Side-chain swaps in a nanobody directed at ribosomal protein bS6

A tryptophan sits among aliphatic and charged side chains on the β-sheet of the target, small ribosomal subunit protein bS6 from candidate phyla bacteria. The binder is a nanobody that faces this sheet and an adjoining loop. All structures and binding effects described here are computed and would need confirmation by experiment.

Target sequence: MKKYELMVIYEPALKEEGVKKEISLLKEKISSLKASIVKEDYWGIKDLAYEMEKNTSGYYNLLHVELNPDQINEITLFLRRHKSGVLRFLLTEI

Starting nanobody: DVQLQASGGGSVQAGGSLRLSCVASQNVSNFLLVGWYRQVPGSQRERVALIFGRVIRYAGSVEGRFTISRDNAKNSIYLQMNNLKPEDSAVYYCRAYLRDNYWGQGTQVTVSS

A model of the two together, with the target as the first chain:
């Protein structure tokens, strides 16, 4: 198990309710892999560093997670799934 | 290849202040994300402060006491730490991200009661 910071930026069209649903789905996916969520830091809607898919803002959420490196691909595939509303994510080993 | 040099740590009494510096080998305005993290032995590295584009975010435990900034002219990232507490004692690491993550080597902060 290694420790990671996962920053996820969701498109504003999801609105807050839709974003919180997607966050819950991500948390359920992480738990189903026998990974653990250590901490969550929800930022809400903020400006983007640059335009992404014609959006200038997005919803930010940061998770501290403990997971096996071989689980990264499955989490990445989940975040890239159709209609997830994810504009970008950054996974950083901490 | 990017190098980050962290400095400014030291020993202070509770209530004191320190300013951490992190000098980059290239212009800090080029980085999409810069930040400060800290680590106590036996624990995981935790985020203290982050700048992503124009967004600045602090850990709840330091909000109102710490200020992150960057100075493009000096290629530097700063962490001004005021009203320091013993629980702020840690090794502080600066971080910069463009396409890859870069970490400073750390600077020790020790706050005595």
């Amino acid at each position: 198990m290694k420790k990671y910071e996962l920053m996820v930026i969701y498109e504003p069209a999801l609105k807050e309710e839709g974003v919180k649903k997607e966050i819950s789905l991500l948390k359920e996916k992480i738990s189903s892999l026998k990974a653990s969520i250590v901490k969550e830091d929800y930022w809400g809607i903020k400006d983007l560093a640059y335009e992404m898919e014609k959006n200038t803002s997005g919803y930010y959420n940061l998770l501290h997670v403990e997971l096996n490196p071989d689980q990264i691909n499955e989490i990445t595939l989940f975040l890239r799934r159709h209609k997830s509303g994810v504009l970008r994510f950054l996974l950083t080993e901490i | 290849d990017v190098q980050l040099q962290a400095s400014g740590g030291g020993s202070v009494q509770a209530g004191g202040s320190l300013r951490l510096s992190c000098v980059a080998s290239q212009n800090v305005s080029n980085f999409l994300l810069v930040g400060w993290y800290r680590q106590v032995p036996g624990s995981q590295r935790e985020r203290v402060a982050l700048i992503f584009g124009r967004v600045i975010r602090y850990a709840g435990s330091v909000e109102g006491r710490f200020t992150i900034s960057r100075d493009n002219a000096k290629n530097s990232i700063y962490l001004q730490m005021n009203n320091l507490k013993p629980e702020d004692s840690a090794v502080y690491y600066c971080r910069a991200y463009l396409r890859d993550n870069y970490w400073g080597q750390g600077t020790q902060v020790t706050v005595s009661s």

Numbering is sequential along each chain, without an antibody scheme. At the outset, the tryptophan, target W43, meets binder L50, V55 and R57 of CDR2. Binder framework residue R47 forms salt bridges with target E5 and D41, and binder Y37 hydrogen-bonds to target E5. Each design is made from the running best and compared with it.

1. N101D alters a CDR3 asparagine that lies against target T92 and hydrogen-bonds to it. The prediction places this design below the running best. No reliable binding mode emerges. Aspartate keeps the shape but cannot donate a hydrogen bond, and its charge may be unwelcome near target E5 and E93.

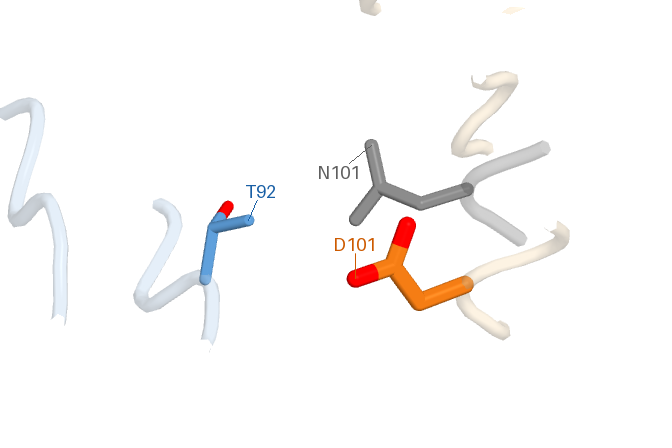
Binder swap N101D beside target T92, with the old side chain gray, the new one orange and target residues blue. The close-ups each come from a single predicted structure, whose polar contacts are dashed; the description keeps to bonds found in a majority of the models.

2. L32I and N101L change a CDR1 leucine resting on target A49 and Y50, along with the asparagine bonded to target T92. In a word, the predicted result is worse. The binder's placement is uncertain. Leucine cannot make the side-chain hydrogen bond, but the isoleucine may also contribute.

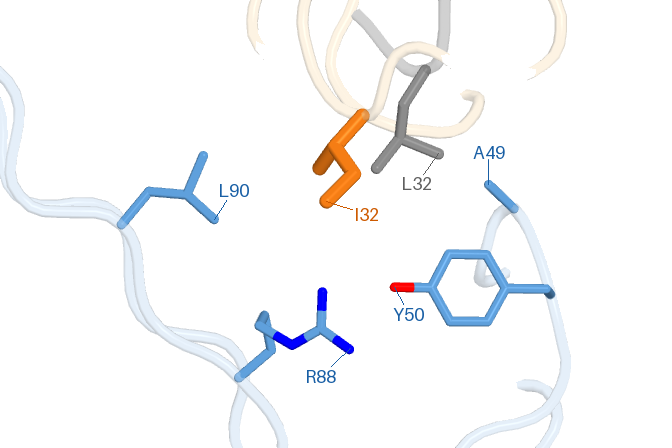
Binder swap L32I with target A49, Y50, R88 and L90.

3. G53W and R54K replace neighbors in CDR2, a glycine that grazes target A49 and an arginine with no persistent contact. With these swaps, the modelled complex seems much more tightly bound, and it becomes the running best. Binder W53 packs against target I9, A49, M52 and R88, while binder K54 meets target D47 and A49 and hydrogen-bonds to the L48 backbone. The pose shifts: binder F52 trades target A49 for W43, binder N101 bonds to the target E93 backbone, and contacts with target Y50 and I94 lapse. The indole plausibly fills a vacant hydrophobic patch, although neither swap is tested alone.

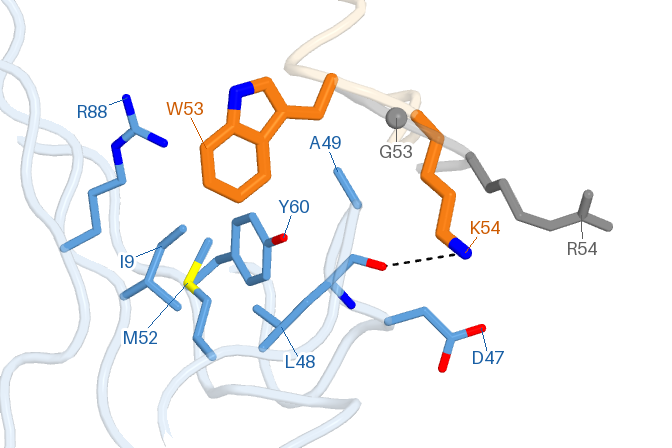
Binder swaps G53W and R54K with target I9, D47, L48, A49, M52, Y60 and R88.

4. F52A and R95Y replace a CDR2 ring lying on target M7, I9, W43 and Y60, and a CDR3 arginine that pairs with target E5 and hydrogen-bonds to T92. The predicted effect on the binder's hold is a large loosening. No dependable pose is found. Hydrophobic bulk and a charge pair are removed together, so either loss could be responsible.

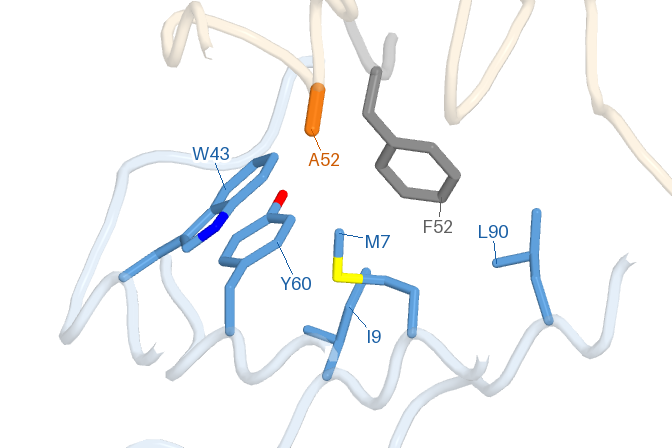
Binder swap F52A with target M7, I9, W43, Y60 and L90.

5. K54W exchanges the CDR2 lysine that touches target D47, A49 and the L48 backbone. Predicted affinity is diminished relative to the running best. The tryptophan lies against all three residues but lacks the backbone hydrogen bond. A flexible, positive side chain may suit this acidic edge better than a large ring.

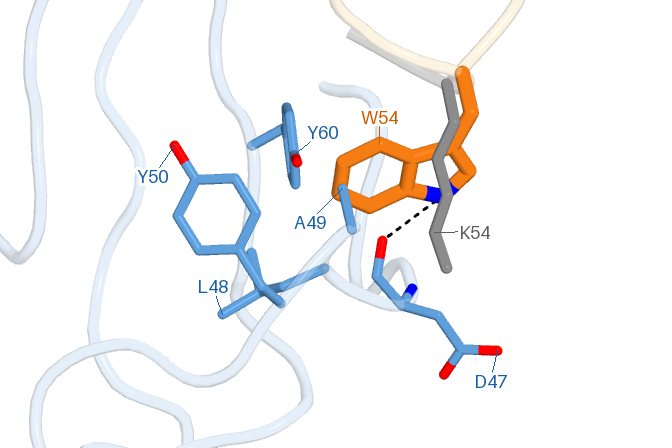
Binder swap K54W with target D47, L48, A49, Y50 and Y60.

6. I56T changes a CDR2 residue with no lasting contact with the target. The calculation puts this design above the running best, and the swap is carried forward. Threonine makes no lasting contact either, so the contacts do not explain the gain.

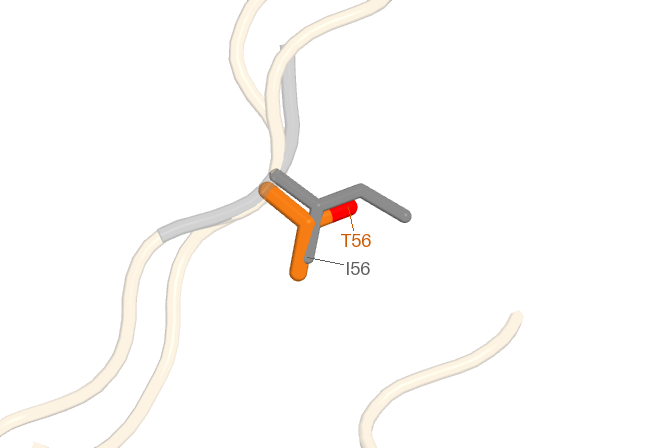
Binder swap I56T, with no target residue near enough to be drawn.

7. L32F and Y97K alter the CDR1 leucine, which now only brushes target L90, and a CDR3 tyrosine covering target L90 and T92. In short, the prediction is far worse. The binder has no well-defined position. Lysine may cover the target leucine poorly, but its effect cannot be separated from that of the phenylalanine.

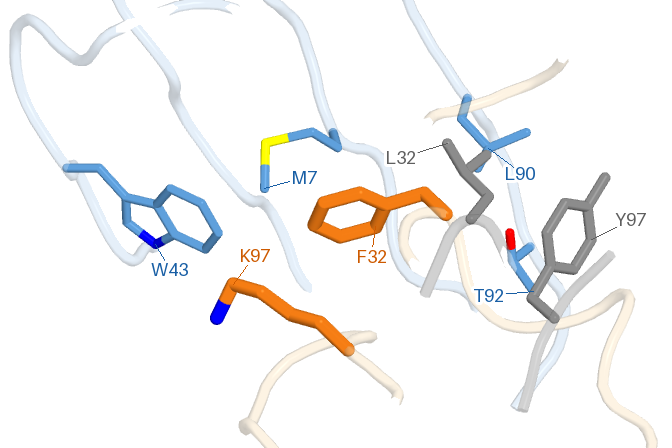
Binder swaps L32F and Y97K with target M7, W43, L90 and T92.

8. K54M replaces the CDR2 lysine, which in the current model touches only target A49. With methionine, the computed complex seems more loosely bound. That contact persists, and binder L33 and F52 gain hydrophobic contacts, but binder W53 loses target L48 and A49. Since both uncharged replacements fall short, a positive charge near target D47 may help, even without a salt bridge.

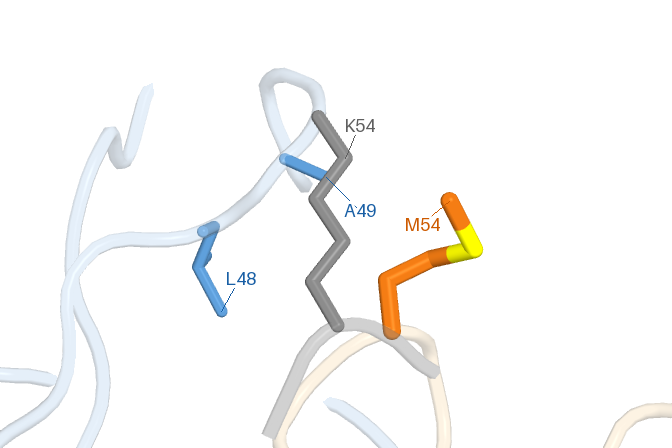
Binder swap K54M with target L48 and A49.

9. R95S and N101K change two CDR3 residues, the arginine engaging target E5 and T92 and the asparagine bonded to the target E93 backbone. The modelled hold on the target is far looser. No trustworthy arrangement results. Serine is short and uncharged, and the nearby lysine apparently cannot stand in for the arginine, although each swap's share is unknown.

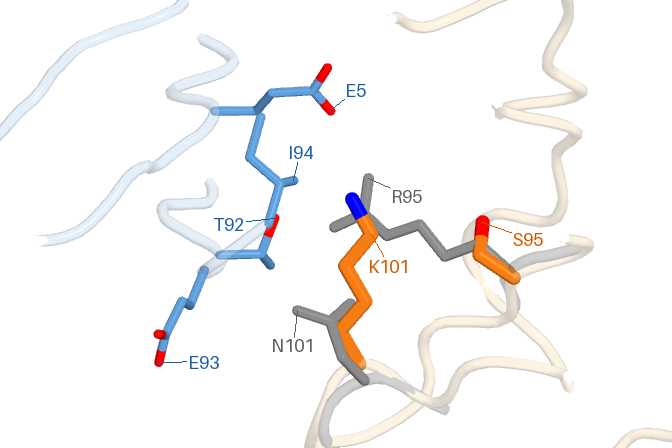
Binder swaps R95S and N101K, overlaid on the earlier pose, with target E5, T92, E93 and I94.

10. R57G removes a CDR2 side chain that pairs with target D41, hydrogen-bonds to the Y42 backbone and lies on W43, close to the like charge of K46. Computed affinity falls sharply from the running best. Glycine scarcely reaches target W43. Binder R47 also loses its salt bridge to target E5, and binder W53 loses target L48 and R88. The arginine's interactions appear to outweigh any repulsion from target K46.

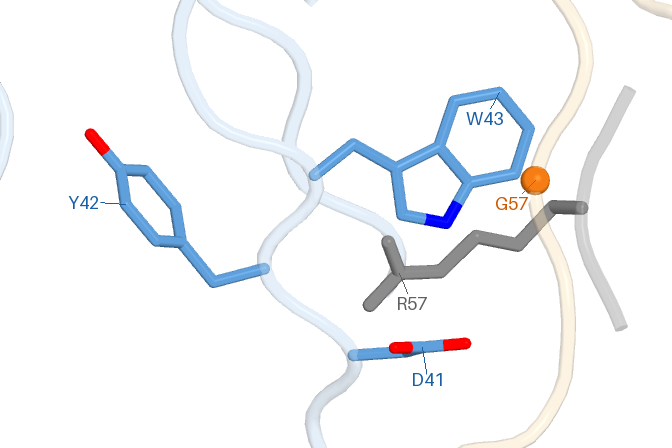
Binder swap R57G with target D41, Y42 and W43.

11. V55Y enlarges a CDR2 valine seated against target W43, K46 and Y60. The prediction ranks this design below the running best. Tyrosine keeps target K46 and bonds to the D47 backbone, and binder K54 gains a salt bridge to target D47. However, the tyrosine leaves both aromatic residues, and binder W53 loses target I9, M52 and R88. The new polar contacts probably do not repay the lost packing.

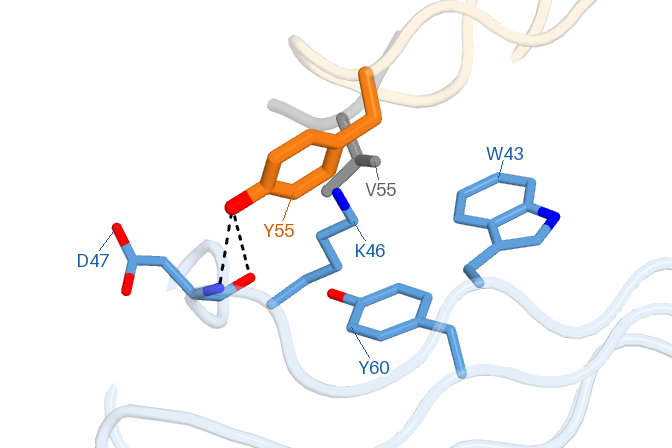
Binder swap V55Y with target W43, K46, D47 and Y60.

12. L50R and K54Y replace the CDR2 leucine on target W43 and the lysine on target A49. Put briefly, the computed result is much worse. The model settles on no credible pose. An arginine crowded beside binder R47 and R57 could be costly, as could another uncharged residue at binder position 54, and the pair does not distinguish these.

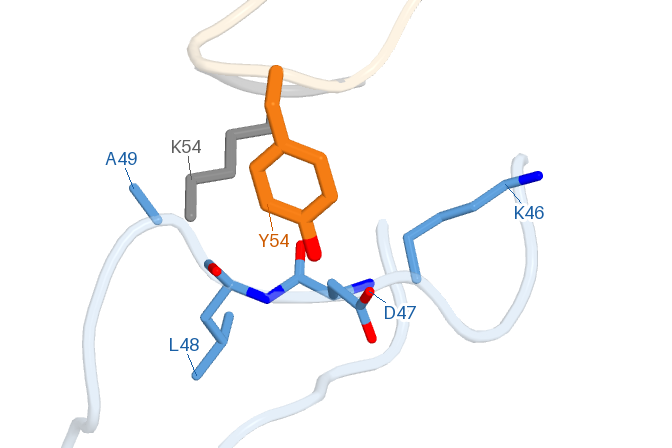
Binder swap K54Y, overlaid on the earlier pose, with target K46, D47, L48 and A49.

13. Y97R exchanges the CDR3 tyrosine lying over target L90 and T92. With arginine, the predicted complex seems far more loosely bound. Its geometry is unresolved. A flexible, charged side chain is probably a poor substitute for a flat ring on this largely nonpolar spot.

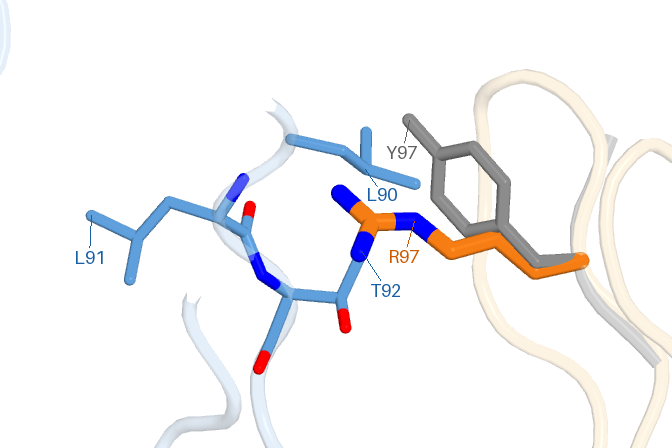
Binder swap Y97R, overlaid on the earlier pose, with target L90, L91 and T92.

14. R95L changes only the CDR3 arginine that bonds to target E5 and T92. The expected effect is a much looser hold. No convincing pose remains. Leucine can make neither the salt bridge nor the hydrogen bond, and losing these could also account for designs 4 and 9.

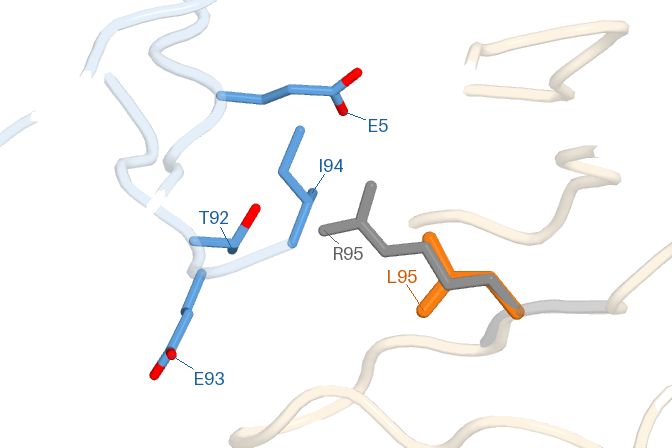
Binder swap R95L, overlaid on the earlier pose, with target E5, T92, E93 and I94.

15. F52I replaces the CDR2 ring now touching target M7, W43 and Y60. Modelled affinity is lower than in the running best. Isoleucine retains target M7 and W43 but loses Y60, and binder W53 loses target L48, A49 and M52. The phenyl ring may both span the patch and help seat its neighbor.

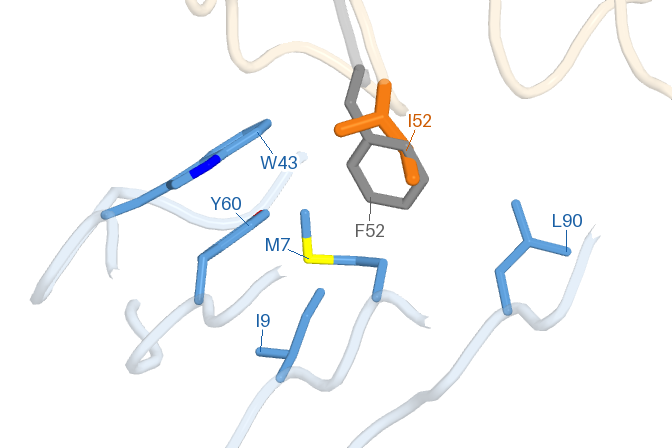
Binder swap F52I with target M7, I9, W43, Y60 and L90.

16. F52G strips the side chain from that same position facing target M7, W43 and Y60. The calculation places this design far below the running best. The binder cannot be positioned reliably. Glycine likely leaves a gap and loosens the loop, whereas isoleucine preserves part of the packing.

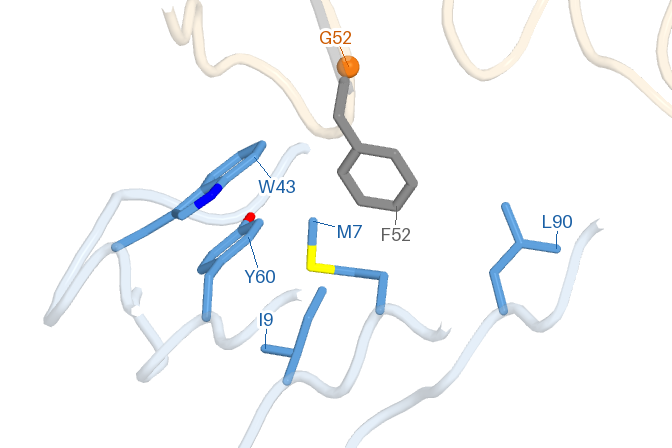
Binder swap F52G, overlaid on the earlier pose, with target M7, I9, W43, Y60 and L90.

17. Y97L puts an aliphatic residue in place of the CDR3 tyrosine on target L90 and T92. In brief, the forecast is far worse. No consistent binding mode appears. Taken with design 13, this suggests that hydrophobicity alone is insufficient and that tyrosine's shape, reach or hydroxyl matters.

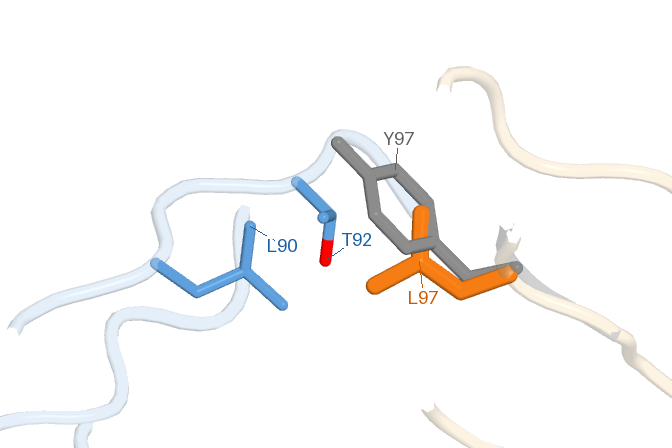
Binder swap Y97L, overlaid on the earlier pose, with target L90 and T92.

18. L32E replaces the CDR1 leucine that only skims target L90. With glutamate, the modelled complex seems much more tightly bound, and the swap is kept. Binder E32 forms a salt bridge with target R88, and binder F52 regains target I9. A marginal nonpolar contact becomes a charge pair, which probably explains the gain.

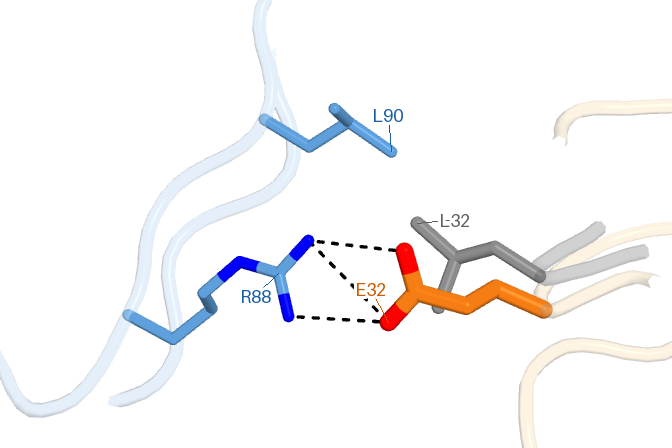
Binder swap L32E with target R88 and L90.

Design 18 is the overall best. It carries L32E, G53W, R54K and I56T, has a confidently modelled interface, and is predicted to bind far better than the start.

Final nanobody: DVQLQASGGGSVQAGGSLRLSCVASQNVSNFELVGWYRQVPGSQRERVALIFWKVTRYAGSVEGRFTISRDNAKNSIYLQMNNLKPEDSAVYYCRAYLRDNYWGQGTQVTVSS

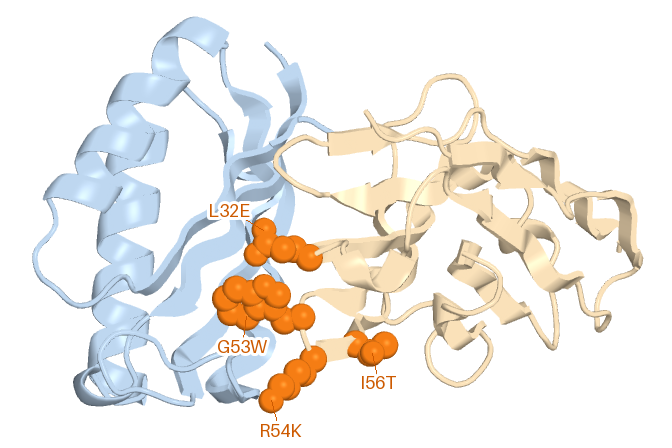
The final complex, with the target pale blue, the binder pale orange and side chains that differ from the start as orange spheres.

The predictions favor a hydrophobic CDR2 core flanked by complementary charges. Binder F52 covers target M7, I9, W43 and Y60, while binder W53, introduced together with K54, extends the packing to target L48, A49, M52 and R88. Compact nonpolar residues at binder positions 50 and 55 meet target W43, and tyrosine at binder position 97 covers target L90 and T92. Around this core, arginines at binder positions 95 and 57 pair with target E5 and D41 respectively, and glutamate at binder position 32 pairs with target R88. Binder Y37 and R47 add to the polar network but are never varied. Lysine at binder position 54, threonine at 56 and asparagine at 101 are also preferred, the threonine for no evident reason.

The predictions disfavor shrinking binder F52, removing the charge of R95 or R57, replacing Y97 with arginine or leucine, enlarging V55 to tyrosine, and placing an uncharged residue at 54 or an aspartate at 101. They also argue against added contacts that come at the expense of binder W53's packing.